Mutations in an antibody Fv directed at protein phosphatase 5

The target was a fungal serine/threonine-protein phosphatase 5, represented by this sequence: MSSSNETRTSIEIAEEIKKQANTLFAEKKYLKAIEEYTKAIELNPNVPAYYTNRAQCYILTEGYGAAIM

The starting Fv, numbered sequentially along each chain, was: VH: EVQLVESGGGLIQPGGSLRLSCAASGLTIRYYHMSWVRQAPGKGLEWVSVILDDGNTYYADSVKGRFTISRDNSKNTLYLQMNSLRAEDTAVYYCARDIARRPSWGQGTLVTVSS VL: DIQMTQSPSSLSASVGDRVTITCQASQDIGSYLNWYQQKPGKAPKLLIYDADSLETGVPSRFSGSGSGTDFTFTISSLQPEDIATYYCQQLKYFPLTFGQGTRLEIK

Folding the sequences together gives this model.
């Protein structure tokens, strides 16, 4: 009963957070954008665009693990 | 509110083993990097290990081969298996969650390795 | 491994003073450097991330600057509650090493 409403709310909230992350990306605030994309993933983990948008931020900031010496 | 609560510390003899736990609430650890940082009494901070959100793990040279980081996503809990413990492993062990180089920390659990 | 060298190891200052702590990396780490405050018996608290970005809820008297290998942390007007040990940490290459810390005391 409440689970279907919560699921739809989570999808809508995730899309709002993704829009906020896109704004941060456009402002070149990539570390904050990574955090917002991750919140969107946490709420709706089956959206490939959230992962690919975040991956772009990792590339631009040389994310963890990318710089193995 | 994100909370990280470490447990499993205690007194152990050299050569012994302990498993530390870090129970998380307010976040789903599967989607974050989770790490361990330690601090020997009266000393500075030392990075120990990380498990990234993709499952890749990395270790400080001082613990490599002896310590294993892992997590159980169904229990939302991070672990550190510590084997072949030495006196120099005596420290407060903190867990931390991060994704964008902005970590937040638990309050720590004390491990004492002594005869 | 990247060596992180903080200076000074300790200092004593008066309330209202400007306090400066430096951190030097043994190789170029870009801007991937954090500053933490640690009070006795407590976990470290993030103050500055990405070399110069103030963490949410941290007073504006704290600031950071630098890139590459040379970084500076500043308290513009020291307050009594700022008594702590301060650490830098590089976050570009594993292992993610810390500086040795700077103990700050009030005269």
């Amino acid at each position: 009963m409440s689970s279907s409403n919560e699921t739809r709310t989570s999808i809508e909230i995730a899309e709002e957070i993704k829009k906020q992350a896109n704004t941060l990306f456009a402002e070149k605030k990539y570390l904050k954008a990574i955090e917002e994309y991750t919140k969107a993933i946490e709420l709706n983990p089956n959206v490939p665009a959230y992962y690919t948008n975040r991956a772009q931020c990792y590339i631009l900031t040389e994310g963890y693990g990318a710089a193995i010496m | 509110e994100v909370q990280l609560v470490e447990s499993g510390g205690g007194l152990i003899q050299p050569g012994g083993s302990l498993r530390l736990s870090c129970a998380a609430s307010g976040l789903t650890i599967r989607y974050y990097h989770m790490s361990w940082v330690r601090q020997a009494p009266g000393k500075g901070l030392e990075w120990v290990s990380v498990i990234l959100d993709d499952g890749n793990t990395y270790y400080a040279d001082s613990v490599k081969g002896r310590f294993t980081i892992s997590r159980d996503n169904s229990k939302n809990t991070l672990y550190l298996q510590m084997n072949s413990l030495r006196a120099e492993d005596t420290a407060v062990y903190y867990c931390a969650r991060d994704i964008a180089r902005r970590p937040s920390w638990g309050q720590g659990t004390l491990v004492t390795v002594s005869s | 491994d990247i060596q992180m060298t903080q200076s000074p190891s300790s200092l004593s200052a008066s309330v209202g003073d400007r306090v400066t702590i430096t951190c030097q990396a043994s190789q170029d780490i870009g801007s991937y450097l954090n500053w933490y405050q640690q009070k006795p018996g407590k976990a470290p608290k993030l103050l500055i991330y990405d070399a110069d970005s103030l963490e949410t809820g941290v007073p504006s008297r704290f600031s950071g600057s630098g890139s590459g290998t040379d970084f500076t942390f500043t308290i513009s007007s020291l307050q009594p509650e700022d008594i702590a040990t301060y650490y830098c940490q590089q976050l570009k290459y594993f292992p993610l090493t810390f500086g040795q810390g700077t103990r700050l005391e009030i005269k």

All structures and binding outcomes described here came from computation, and none from experiment.

VL F94→M raised predicted affinity. In CDR-L3, the phenylalanine had only grazed target G65 and I68, whereas methionine lay against target Y64 and formed a backbone-to-backbone hydrogen bond with it. The flexible side chain may have let the loop settle closer. Elsewhere, the VH Y31 backbone bonded to target R54, VH H33 reached target Y58, and VL Y32 replaced VL Y49 against target L31. The variant became the parent sequence.

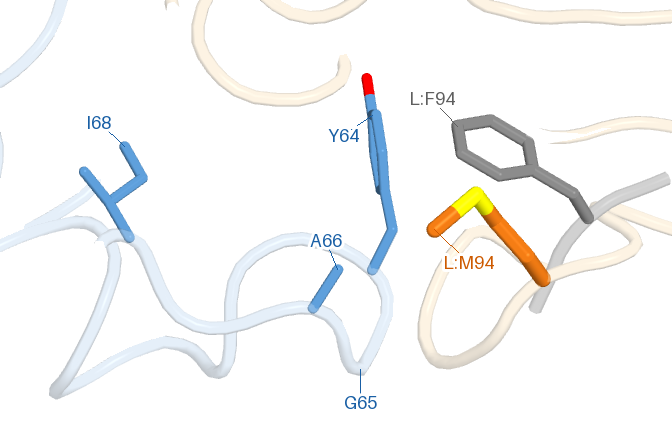
VL F94→M beside target Y64, G65 and I68, with the old side chain gray, the new one orange and target residues blue. Each close-up shows one of several predicted models, with close polar atoms joined by dashes; only those that persist from model to model count as bonds in the text.

VH R102→K/VL D50→M ranked far worse than this parent. The CDR-H3 arginine had formed a salt bridge with target E35, and the CDR-L2 aspartate had rested against target L31. Lysine keeps the charge but lacks arginine's reach and forked hydrogen-bonding group. The variant could not be placed reliably on the target, however, and either mutation could have been responsible.

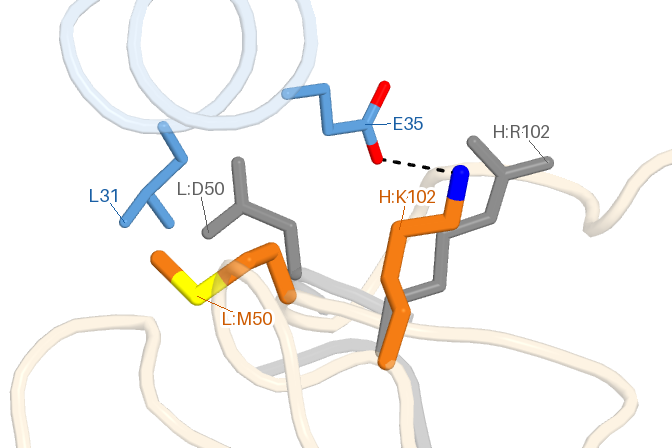
VH R102→K/VL D50→M with target L31 and E35.

With VH Y31→D/Y32→D, predicted affinity fell sharply. These CDR-H1 tyrosines had covered target T38, I41 and E42, with VH Y32 hydrogen-bonded to E42. No dependable complex emerged, plausibly because the aspartates removed broad ring surfaces and brought negative charge toward a glutamate.

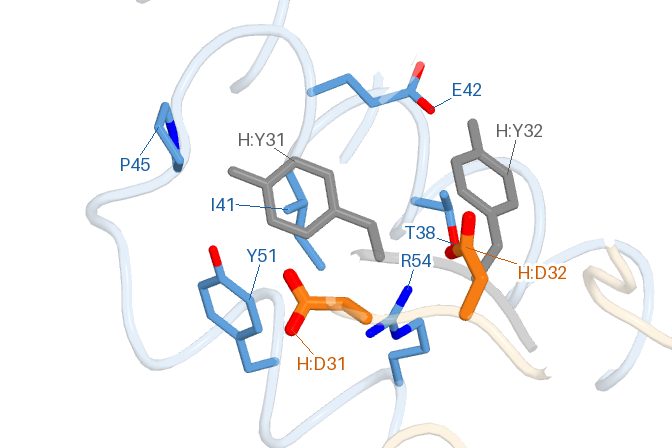
VH Y31→D/Y32→D near target T38, I41 and E42.

The variant VH Y31→L/Y32→E/L52→T ranked worse. The new leucine kept the backbone bond to target R54 but lay against target Y51 instead of I41 and E42, while the glutamate formed a salt bridge with R54. VH T28 lost its hydrogen bonds to target E42, and threonine in CDR-H2 gave up the contact with target Y64. The new ion pair apparently did not repay these losses.

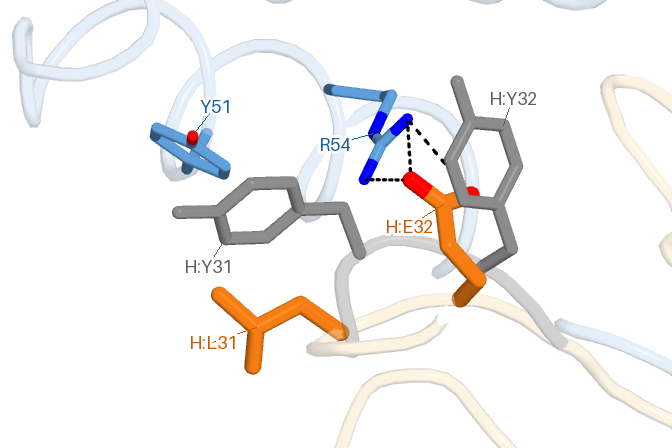
VH Y31→L/Y32→E near target Y51 and R54, with the old binder overlaid on the new pose.

VH R101→Q/VL Y93→D lowered predicted affinity greatly and left the binding mode uncertain. The CDR-H3 arginine had hydrogen-bonded to the backbone of target T61 and leaned on target Y64, while the CDR-L3 tyrosine had touched target G65. Shorter side chains and a more negative net charge may have suited this region, around target E62, poorly.

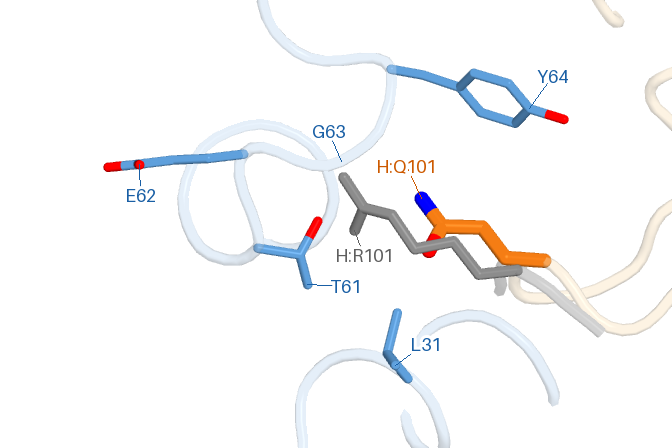
VH R101→Q near target T61, E62 and Y64.

On its own, VH R101→I ranked far worse, showing that this position was sensitive. No reliable structure was obtained, but isoleucine's side chain cannot make the hydrogen bond to target T61, and its short, branched shape may have fitted poorly against target Y64.

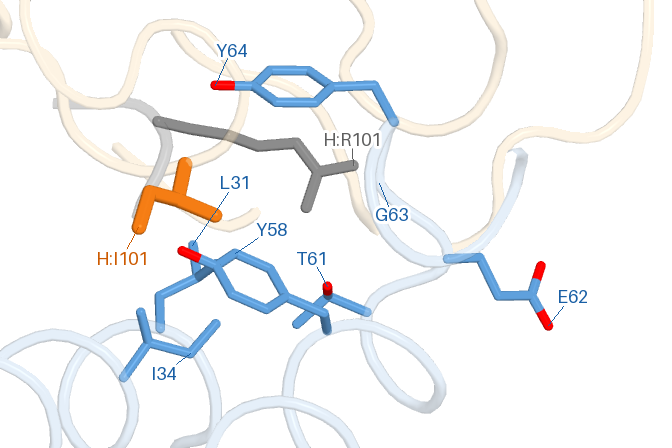
VH R101→I among target L31, Y58, T61 and Y64.

For VH H33→K/I99→L, predicted affinity dropped steeply. The CDR-H1 histidine had contacted target Y58 and Y64, and the CDR-H3 isoleucine had lain along helical target residues I34, E35 and T38. Losing the ring or moving the branch point could have spoiled the fit, but the modelled complex was too uncertain to say which.

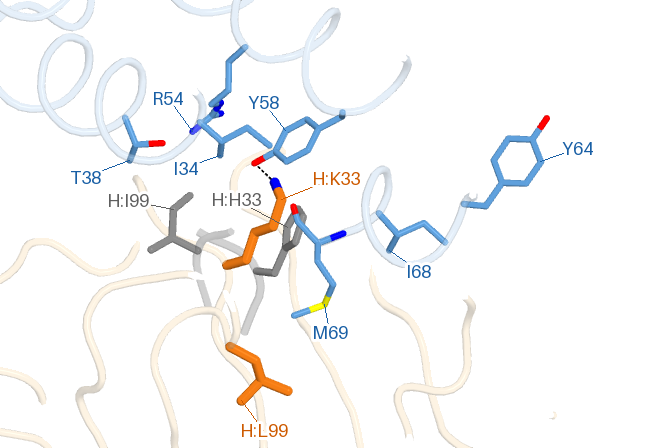
VH H33→K/I99→L with target I34, T38, Y58 and Y64.

VH R101→Y/VL Y93→S/VL M94→Y ranked far worse, with no well-defined placement. It replaced the arginine and methionine that met target Y64, along with the tyrosine against target G65. The new rings may have crowded this loop, although no mutation could be blamed individually.

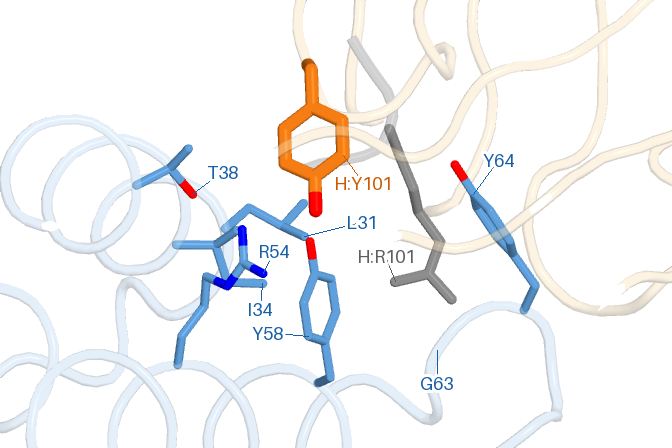
VH R101→Y near target Y58, G63 and Y64, overlaid on the parent's pose.

VH L52→E/VL D50→Y/VL L96→I brought a large fall in predicted affinity. Both leucines had bordered target Y64, and the aspartate had touched target L31. A charge beside the Y64 ring or added bulk near L31 might have been costly, but the new contacts could not be established.

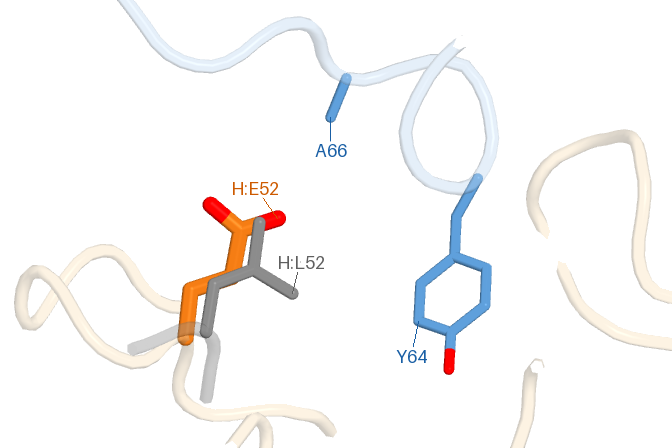
VH L52→E beside target Y64 and A66, overlaid on the parent's pose.

The pair VH D54→V/R102→N ranked far worse and gave no trustworthy complex. The CDR-H2 aspartate had made no persistent target contact, so the simpler inference was that short, neutral asparagine could not replace the arginine's salt bridge to target E35. An effect of valine on loop shape remained possible.

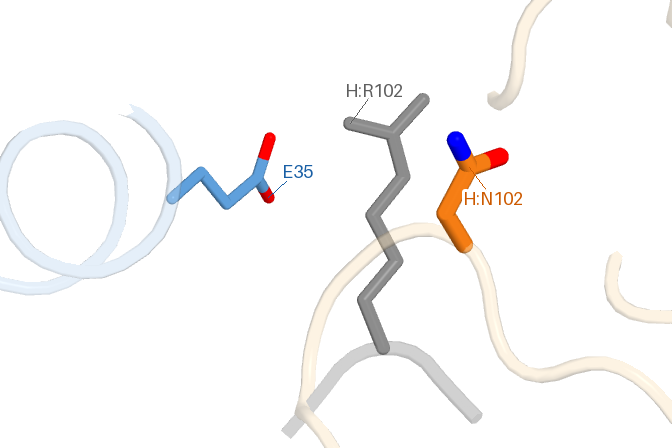
VH R102→N near target E35, overlaid on the parent's pose.

With VH R101→G/VL Y93→W, predicted affinity fell far below the parent's. Glycine removed the side chain that had reached target T61 and Y64 and may have loosened CDR-H3, while tryptophan enlarged the residue that had met target G65. Where the variant would sit was unclear.

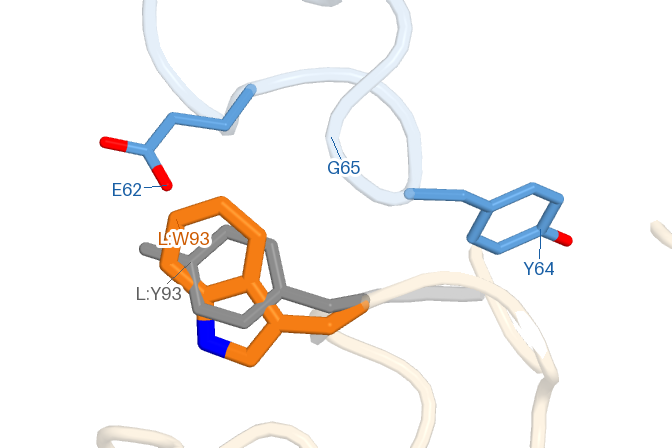
VL Y93→W near target E62, Y64 and G65, overlaid on the parent's pose.

VH Y31→G/VL L91→Y/VL Y93→L ranked much worse, without a convincing bound arrangement. Glycine deleted the ring that had covered target I41 and E42, and the CDR-L3 mutations reshaped side chains against target Y64 and G65. Both ends of the interface may have been disturbed.

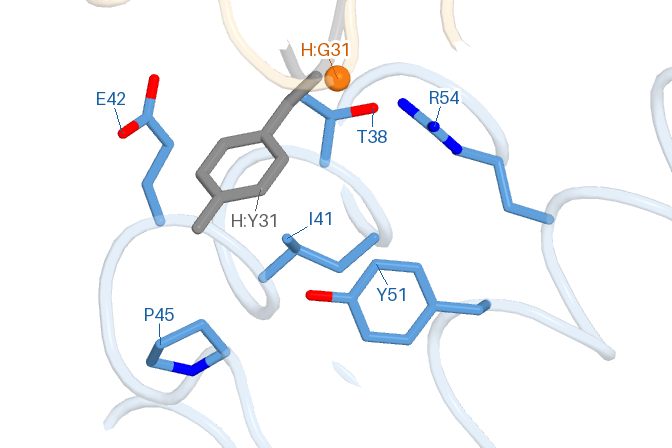
VH Y31→G near target I41, E42 and P45, overlaid on the parent's pose.

The single mutation VH H33→P sharply reduced predicted affinity. Proline removed the imidazole that had met target Y58 and Y64, and it also restricts the backbone and lacks an amide hydrogen. Without a reliable complex, lost packing could not be separated from loop distortion.

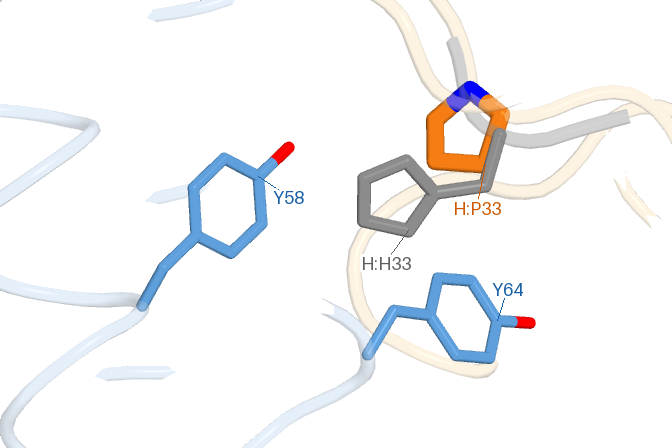
VH H33→P beside target Y58 and Y64.

VH R101→I/VH R102→K/VL Y93→L ranked far worse, and its contacts remained unresolved. The original residues had engaged target T61, Y64, E35 and G65. Because VH R101→I had been damaging alone, this variant said little about the other mutations.

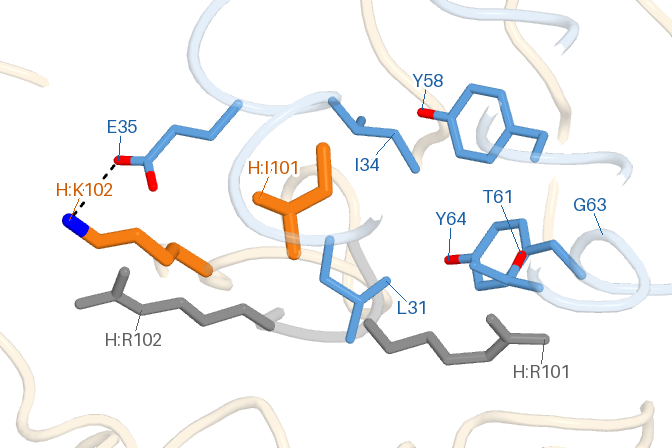
VH R101→I/R102→K near target E35, T61 and Y64.

VH Y31→F/VH R101→F/VL Y32→L brought a large rise in predicted affinity. VH F101 gave up arginine's hydrogen bond but nestled among target L31, Y58, T61, G63 and Y64, suggesting that a flat ring filled this site as isoleucine could not. VH F31 kept the tyrosine's contacts and also met target P45. In CDR-L1, VL L32 only brushed the target, where tyrosine had rested on target L31 and T61. New hydrogen bonds joined the VH A100 backbone to target Y58 and the VL L91 backbone to that of target Y64. No mutation was tested alone, and all three passed into the parent sequence.

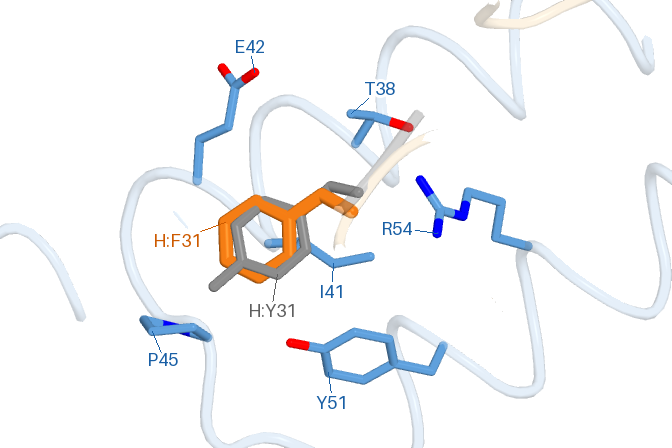
VH Y31→F near target I41, E42, P45 and R54.

VH D98→L/VL Y93→R ranked better than the new parent and was retained. The CDR-H3 aspartate had hydrogen-bonded to target Y64, and the tyrosine by then had no lasting contact. Leucine merely skimmed target Y58 and Y64, as arginine did Y64 and G65, so their own contacts did not explain the gain. It may have been indirect: VH H33 now hydrogen-bonded to target Y64, and VH Y58 lay against target A67 and bonded to its backbone.

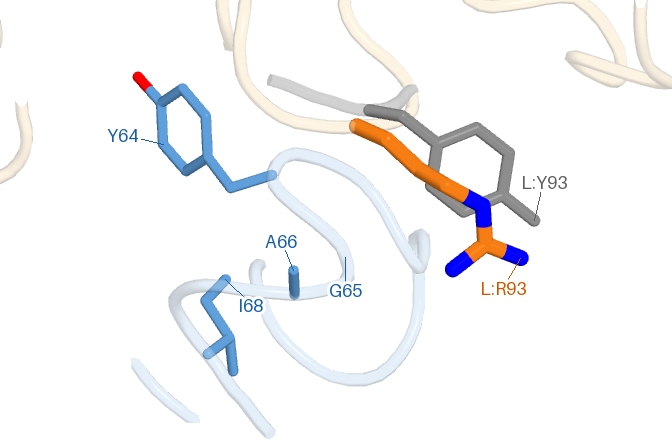
VL Y93→R near target Y64, G65 and A66.

The best design combined VH Y31→F/D98→L/R101→F with VL Y32→L/Y93→R/F94→M. It ranked far better than the starting Fv and had a confidently predicted interface. Its sequence was: VH: EVQLVESGGGLIQPGGSLRLSCAASGLTIRFYHMSWVRQAPGKGLEWVSVILDDGNTYYADSVKGRFTISRDNSKNTLYLQMNSLRAEDTAVYYCARLIAFRPSWGQGTLVTVSS VL: DIQMTQSPSSLSASVGDRVTITCQASQDIGSLLNWYQQKPGKAPKLLIYDADSLETGVPSRFSGSGSGTDFTFTISSLQPEDIATYYCQQLKRMPLTFGQGTRLEIK

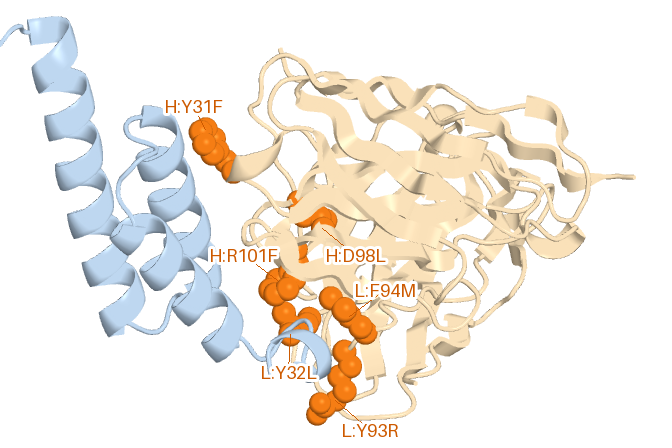
The final complex, with the target pale blue, the binder pale orange and side chains that differ from the start as orange spheres.

Overall, the predictions favored a binder that surrounded target Y64 with rings and nonpolar side chains: histidine at VH 33, phenylalanine at VH 101, methionine at VL 94, and leucines at VH 52 and VL 96. Hydrogen bonds from the CDR-L3 backbone secured the same target loop. Along the target helix from L31 to E42, the favored design kept aromatic residues at VH 31 and 32, isoleucine at VH 99 and alanine at VH 100. Charged residues met complementary partners, with VH R102, VH D53 and VL K92 pairing with target E35, R54 and E62, respectively.

The clearest mutations to avoid were proline at VH 33 and isoleucine at VH 101, where hydrophobicity alone was insufficient. Acidic residues at VH 31, 32 or 52 and replacements of VH R102 were also disfavored by the predictions, though only in combination with other mutations.